A lone tyrosine, set in a β-strand beside helices rich in glutamate and hydrophobic residues, is the landmark of this site on prefoldin subunit 6 from Pneumocystis. The binder is a nanobody of 114 residues. Every structure and binding effect described here comes from calculation, and none has been measured.

Target sequence: MSLESKLEKKLNSQLQENKLVQKEFSILENEAVIYKLTGPVLVKQEKSEAILNVEKRLEYIETEIKRLETQIKKHNKTLEEQKLDITKLQNQL

Starting nanobody: DVQLQESGGGLVQAGGSLRLSCAASGSFLSFDKPGWWRQAPGKEREFVARILPLGIAILADSVKGRFTISIDSAENTLALQMNRLKPEDTAVYYCFAEGDGSYWGQGTQVTVSS

A model of the two together, with the target as the first chain:
């Protein structure tokens, strides 16, 4: 597995975790309180700020995945062109 | 199937503390929203706390500042630390986890006397 494939898998995992958190925030009961675990301590998070931070994180991760997929597609195209050129040379009589 | 087993319930005076633990046959890290619910006599089961990815915890307003929730991944246990307990915290406390279905423990009784 290439370095690019390992990085894409990691980014997709981060994407799914952030999407789960965003979904839970969207169905949150009015009475529920959001906390961030910092070491052994729960630190209260403002609901609107927590929602915004997850949205920003999702946008960043999605942009990075798109950039990486574009790079992979470009590298694969170059490799296929080189492979085709080699095949053409091999078929010359 | 996943099996959940609560422990740590009991009788405590108002203002006291208890720590509940829930052991699972599978890893808590593989569940989406492990947490705690409670049911007082004659009432519907109510949400207490749950853990999300990224170190996020959700607690009911009624227990904010008094209860904390954590996962010990080395021991594979879900814990609920309950401080400054009140008589209205008296209930059966249930461990909950969600995966390919909903899983509940058998419950542990917490009784807070005045």
């Amino acid at each position: 597995m290439s370095l690019e494939s390992k990085l894409e898998k990691k980014l997709n995992s981060q994407l799914q975790e952030n999407k789960l958190v965003q979904k839970e925030f969207s169905i949150l009961e009015n009475e529920a309180v959001i906390y961030k675990l910092t070491g052994p301590v729960l630190v209260k998070q403002e609901k609107s700020e927590a929602i915004l931070n997850v949205e920003k994180r999702l946008e960043y991760i999605e942009t990075e995945i798109k950039r990486l997929e574009t790079q992979i597609k470009k590298h694969n195209k170059t490799l296929e062109e080189q492979k085709l050129d080699i095949t053409k040379l091999q078929n010359q009589l | 199937d996943v099996q959940l087993q609560e422990s740590g319930g009991g009788l405590v005076q108002a203002g006291g503390s208890l720590r509940l633990s829930c052991a699972a046959s599978g890893s808590f890290l593989s569940f989406d929203k492990p947490g705690w619910w409670r049911q007082a006599p004659g009432k519907e089961r109510e949400f207490v706390a749950r853990i999300l990815p990224l170190g996020i915890a959700i607690l009911a307003d009624s227990v904010k500042g008094r209860f904390t929730i954590s996962i010990d991944s080395a021991e594979n246990t879900l814990a609920l630390q309950m401080n400054r307990l009140k008589p209205e915290d008296t209930a059966v406390y249930y461990c909950f986890a969600e995966g390919d279905g909903s899983y509940w423990g058998q419950g542990t009784q917490v009784t807070v006397s005045s």

Numbering runs sequentially along each chain, with no antibody scheme. At the start, the binder's CDR2 lies along the target's strand, with binder Gly55, Ala57 and Leu59 forming backbone hydrogen bonds to target Leu37, Tyr35 and Val33. On the neighbouring helix, target Glu24 forms salt bridges with binder Lys33 and Arg50. Swaps are always in the binder, and each variant is built on and compared with the template, the best design so far.

Ile56Met with Ala57Met is predicted to impair binding severely. In the template, Ile56 rests against target Val21 and Phe25, while Ala57 pairs with target Tyr35. The variant cannot be placed reliably on the target, so it has no contacts to interpret. Long, flexible side chains may disturb the paired strand, but either swap could be responsible.

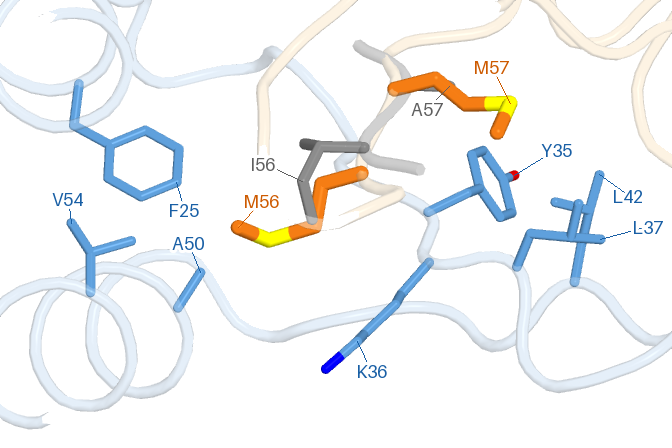
Ile56Met and Ala57Met near target Phe25, Tyr35 and Leu42, with old side chains gray, new ones orange and target residues blue. In every panel, a dashed line is a polar contact in that particular model; the text goes by what most predictions agree on, which may be fewer bonds.

For Asp32Ile with Leu54Met, the predicted effect is strongly negative. In CDR1, Ile32 loses the contact that Asp32 makes with target Leu20. Met54 still touches target Asn18 and Val21 and extends to target Arg57, but the backbone hydrogen bond to target Lys36 disappears. These losses may contribute, though the two swaps cannot be separated.

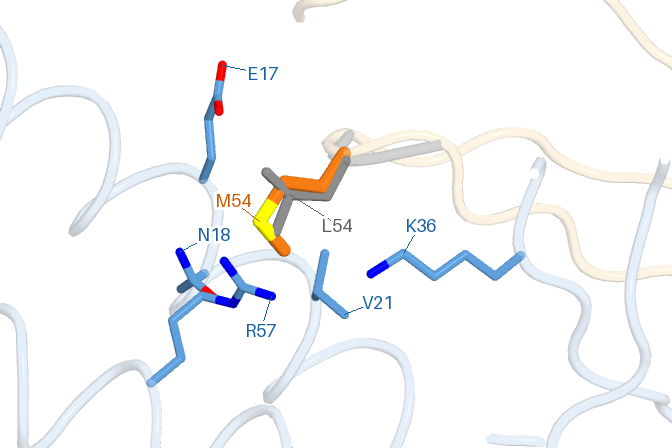
Leu54Met among target Glu17, Asn18, Val21, Lys36 and Arg57.

Ile51Trp is predicted to improve binding. Ile51 has no lasting contact with the target, whereas the larger tryptophan reaches target Leu37. Binder Ile56 also gains contact with target Lys36, and binder Ala57 with target Leu42. The indole probably covers exposed hydrophobic surface and helps CDR2 settle against the strand. This variant becomes the template.

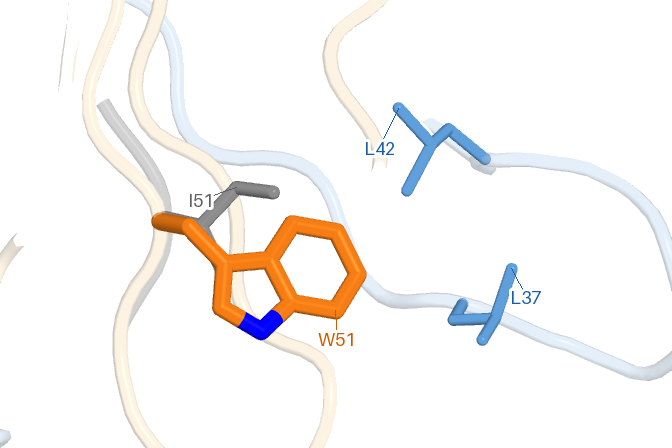
Ile51Trp with target Leu37 and Leu42.

Together, Asp32Lys, Ile56Trp and Asp100Ser are predicted to be beneficial. Where Ile56 touches only target Phe25 and Lys36, Trp56 also meets Val21, Ile34, Gln45, Ala50 and Val54, spanning a largely hydrophobic pocket between the target's strand and helices. Binder Ile58 gives up its contact with target Ile34. Lys32 touches target Leu20 as the aspartate does, and position 100 in CDR3 stays clear of the target. Filling the pocket is the likeliest explanation, although this variant does not isolate it. All three swaps enter the template.

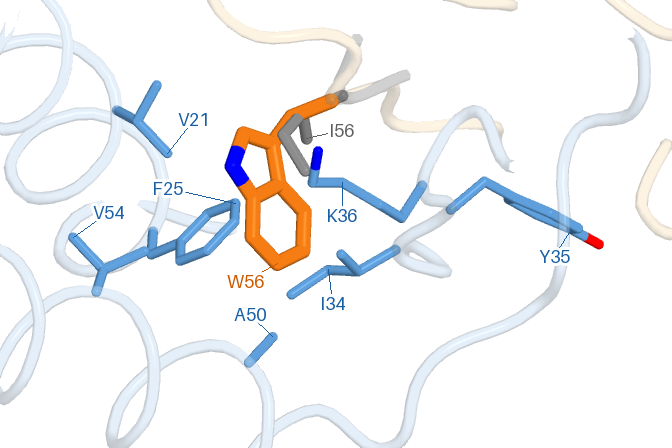
Ile56Trp surrounded by target Val21, Phe25, Ile34, Lys36, Ala50 and Val54.

The pair Phe28Trp and Trp56Ile is expected to hurt. Neither aromatic residue at position 28 engages the target. Ile56 keeps only target Phe25 and Lys36, and binder Leu54 loses contact with target Glu17. Binder Ile58 regains target Ile34, but this seems a poor exchange for the broad surface that the indole covers.

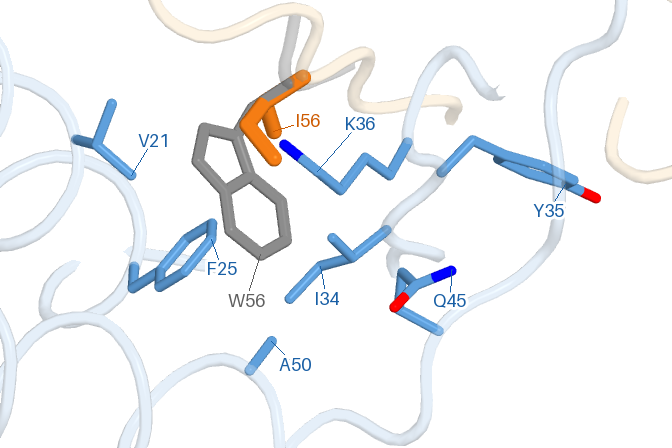
Trp56Ile with target Val21, Phe25, Ile34, Lys36, Gln45 and Ala50.

Combining Pro53Arg, Leu54His and Ile58Met is predicted to be highly damaging. Arg53 forms a salt bridge with target Glu17 but loses the proline's contact with target Val21. His54 keeps the backbone bond to target Lys36 while leaving Glu17 and Asn18, and Met58 adds target Ala32 to the contact with Leu28. Meanwhile, binder Lys33 and Leu52 both let go of target Glu24. The new salt bridge thus comes at the expense of an existing one, perhaps because the loop sits differently without its rigid proline.

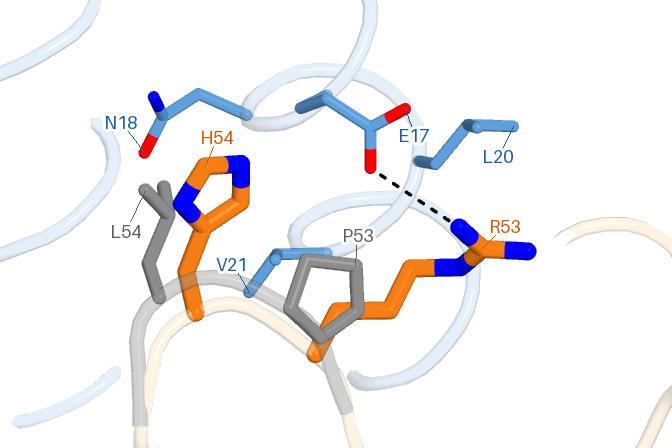
Pro53Arg and Leu54His beside target Glu17, Asn18, Leu20 and Val21.

Leu54Phe is predicted to be neutral. The ring preserves leucine's contacts with target Glu17 and Asn18 and the backbone bond to target Lys36, and it also reaches target Gln14. These neighbours are polar, which may be why extra hydrophobic surface earns nothing. The template keeps Leu54.

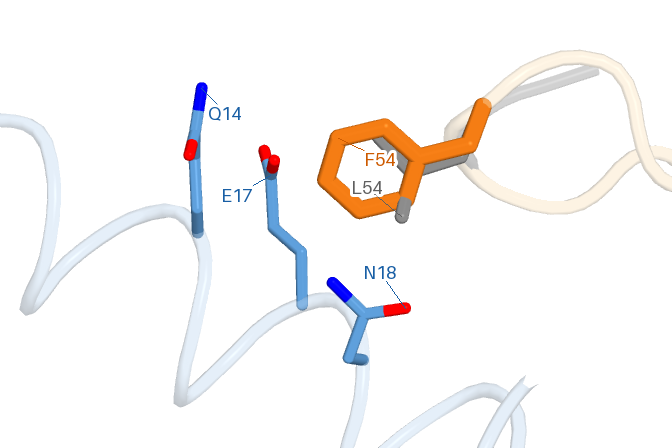
Leu54Phe beside target Gln14, Glu17 and Asn18.

Leu54Ile is predicted to be tolerated, with no clear gain, and is not adopted. Isoleucine touches the same target Glu17 and Asn18 and retains the backbone bond to target Lys36. The branching of the side chain appears to matter little here.

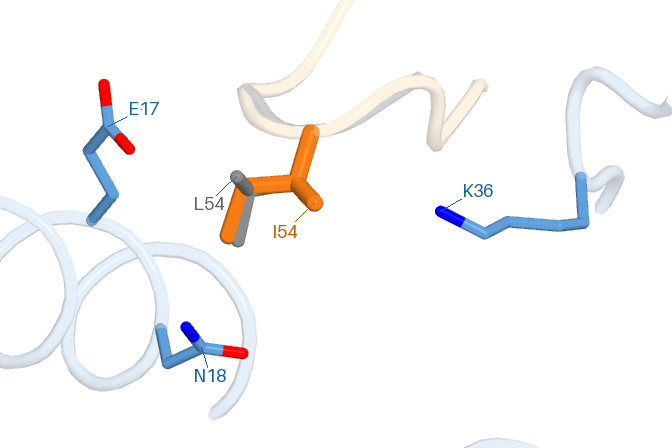
Leu54Ile with target Glu17, Asn18 and Lys36.

A variant carrying Lys32Asp, Gly55Asp and Trp56Ile is predicted to be deleterious. Asp32 still touches target Leu20, and Asp55 keeps the backbone bond to target Leu37 while adding a side-chain contact there. The conspicuous loss is at position 56, where isoleucine reaches only target Val21 and Phe25. An underfilled pocket is a plausible cause, though added negative charge near an acidic surface could also count.

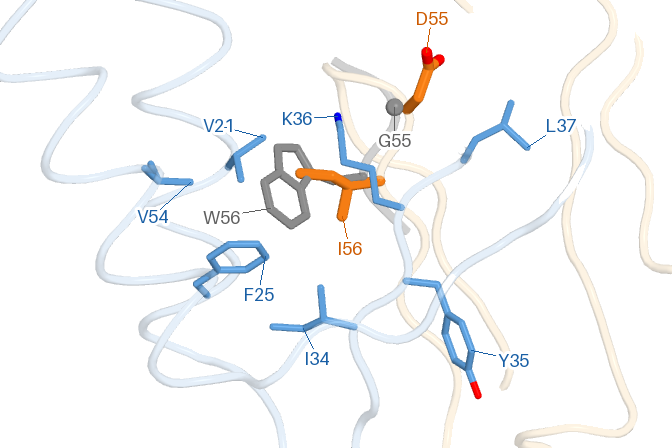
Trp56Ile and Gly55Asp with target Val21, Phe25, Ile34, Lys36 and Leu37.

On its own, Leu52Arg is expected to hurt considerably. Leu52 lies against target Glu24, and the arginine keeps that contact and adds a salt bridge. However, binder Lys33 loses its own bridge and contact with Glu24, and binder Pro53 comes away from target Leu20. With binder Lys33 and Arg50 already serving this glutamate, another positive side chain probably competes with them and crowds the site.

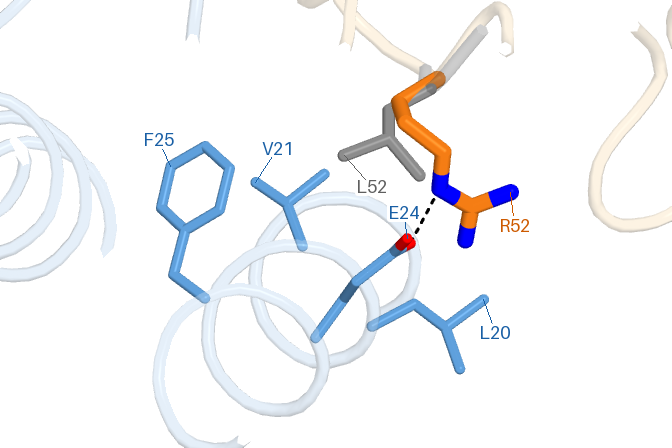
Leu52Arg near target Leu20, Val21, Glu24 and Phe25.

The predicted effect of Trp56Ile with Gly101Arg is negative. Position 101 in CDR3 makes no persistent target contact as either residue, while Ile56 again retreats to target Phe25 and Lys36. Returning to isoleucine has now accompanied a poorer prediction alongside different partner swaps, which strengthens the inference that this pocket needs tryptophan's bulk.

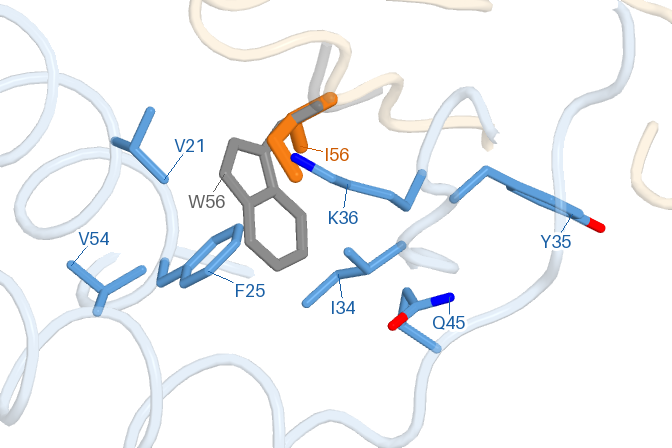
Trp56Ile among target Val21, Phe25, Ile34, Lys36, Gln45 and Val54.

Pro34Lys with Leu54Gln is predicted to be advantageous. Gln54 replaces leucine's nonpolar contacts with a hydrogen bond to target Glu17 and keeps the backbone bond to target Lys36. Position 34 stays off the target, but nearby binder Lys32 now forms a salt bridge with Glu17. Binder Arg50 recovers the bridge to target Glu29 seen in the starting design, while binder Asp61 loses its backbone bond to target Glu31. An amide plausibly suits this polar patch, and removing the proline may let CDR1 adjust, so the credit cannot be divided. Both swaps join the template.

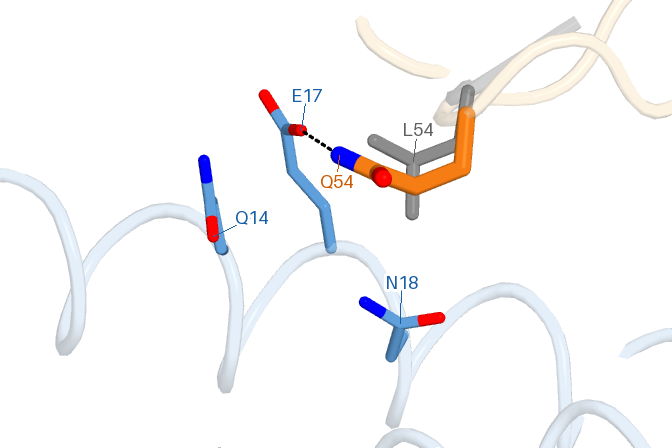
Leu54Gln beside target Gln14, Glu17 and Asn18.

Gly55Leu, Ala57Pro and Leu59Val in combination are predicted to impair binding. All three positions keep backbone bonds to the target's strand. Leu55 adds contact with target Leu37, Pro57 adds target Tyr35, Val59 touches Tyr35 as leucine does, and binder Asp61 regains its bond to target Glu31. The contacts do not explain the decline. Proline lacks a backbone NH and generally fits paired strands badly, which makes it a suspect.

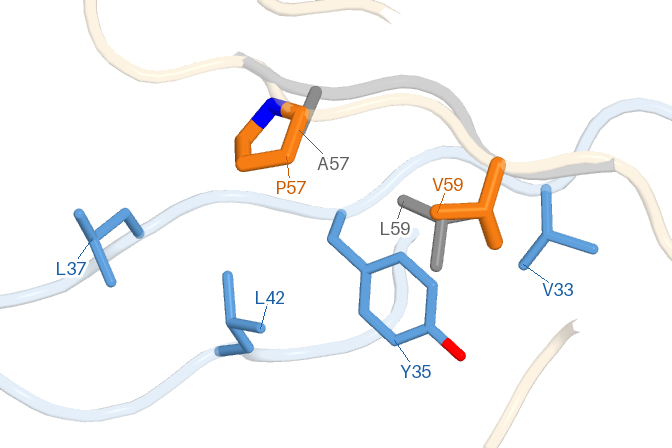
Ala57Pro and Leu59Val along target Val33, Tyr35, Leu37 and Leu42.

Arg50Asn, Gly55Tyr and Ala57Tyr together are predicted to be damaging. Asn50 leaves the interface, giving up arginine's salt bridges to target Glu24 and Glu29, and binder Phe47 also loses contact with Glu29. Both tyrosines keep their backbone bonds and lean on target Leu37, while binder Trp51 no longer touches it. Lost charge pairing and crowding around Leu37 could each contribute.

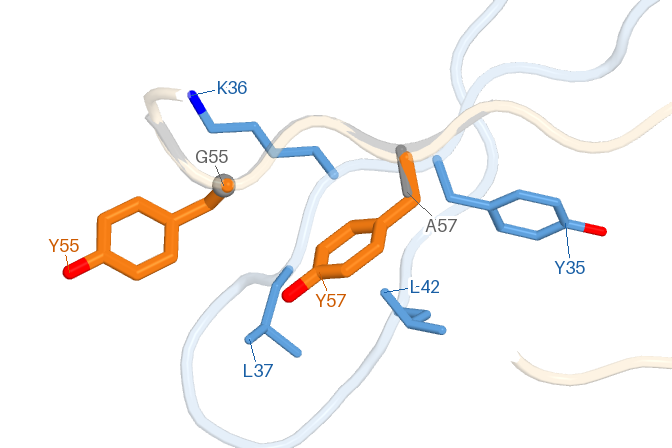
Ala57Tyr and Gly55Tyr with target Tyr35, Lys36, Leu37 and Leu42.

Gly55Ser with Trp56Asp is predicted to be strongly deleterious. The template's Gly55 pairs with target Leu37 and its Trp56 fills the pocket, but the variant yields no dependable binding arrangement. The aspartate is the likelier cause, since it puts a small, charged group where a large ring meets hydrophobic residues.

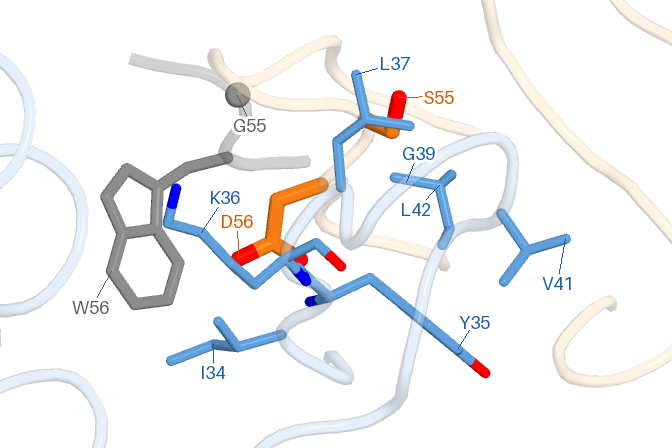
Trp56Asp and Gly55Ser, overlaid on the template's pose, near target Ile34, Tyr35, Lys36 and Leu37.

Gly55Asn is expected neither to help nor to hurt. Asparagine retains the backbone bond to target Leu37 and adds a side-chain contact with it. Glycine therefore appears dispensable here, although it stays in the template.

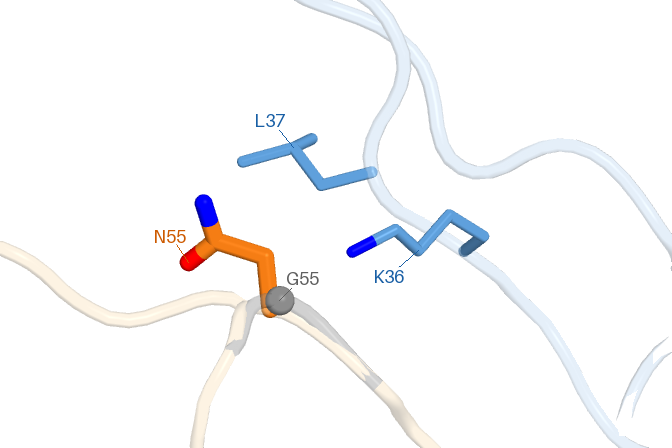
Gly55Asn next to target Lys36 and Leu37.

With Leu59Asn, predicted binding is essentially unchanged, and the template keeps its leucine. Asn59 holds the same backbone bond to target Val33 and still lies against target Tyr35. This position seems to contribute more through its main chain than through hydrophobicity.

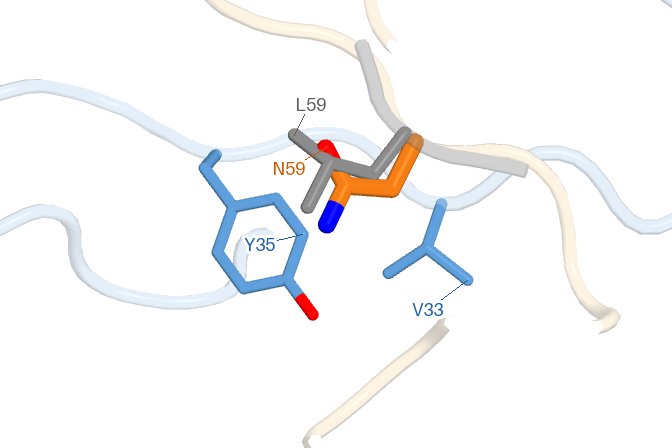
Leu59Asn next to target Val33 and Tyr35.

The best design overall is the last template, carrying Asp32Lys, Pro34Lys, Ile51Trp, Leu54Gln, Ile56Trp and Asp100Ser. It is predicted to bind far better than the starting nanobody, and its interface is modelled with confidence.

Final nanobody: DVQLQESGGGLVQAGGSLRLSCAASGSFLSFKKKGWWRQAPGKEREFVARWLPQGWAILADSVKGRFTISIDSAENTLALQMNRLKPEDTAVYYCFAEGSGSYWGQGTQVTVSS

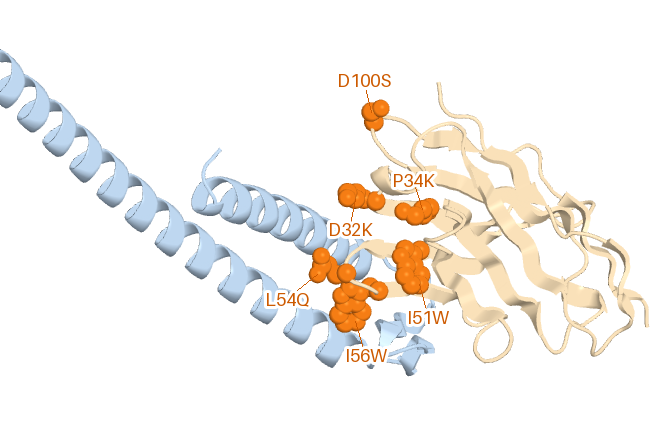
The whole final complex, with the target pale blue, the binder pale orange and side chains that differ from the start as orange spheres.

The predictions favor a binder whose CDR2 pairs with the target's strand through the backbone at positions 55, 57 and 59, anchored by two large aromatic side chains. Binder Trp56 fills the pocket around target Val21, Phe25, Ile34 and Val54, and binder Trp51 covers target Leu37. Binder positions 55 and 59 each accept asparagine, while alanine remains the best-supported choice at 57.

Toward the target's acidic residues, the predictions favor well-spaced polar partners: binder Lys32 and Gln54 for Glu17, binder Lys33 for Glu24, and binder Arg50 for Glu24 and Glu29. Binder Leu52 and Pro53 supply nonpolar contact with the helix. The changes to avoid are a smaller or charged residue at 56, arginine at 52, and combinations that remove Arg50, pull Lys33 off target Glu24, or put proline or bulky side chains at 57.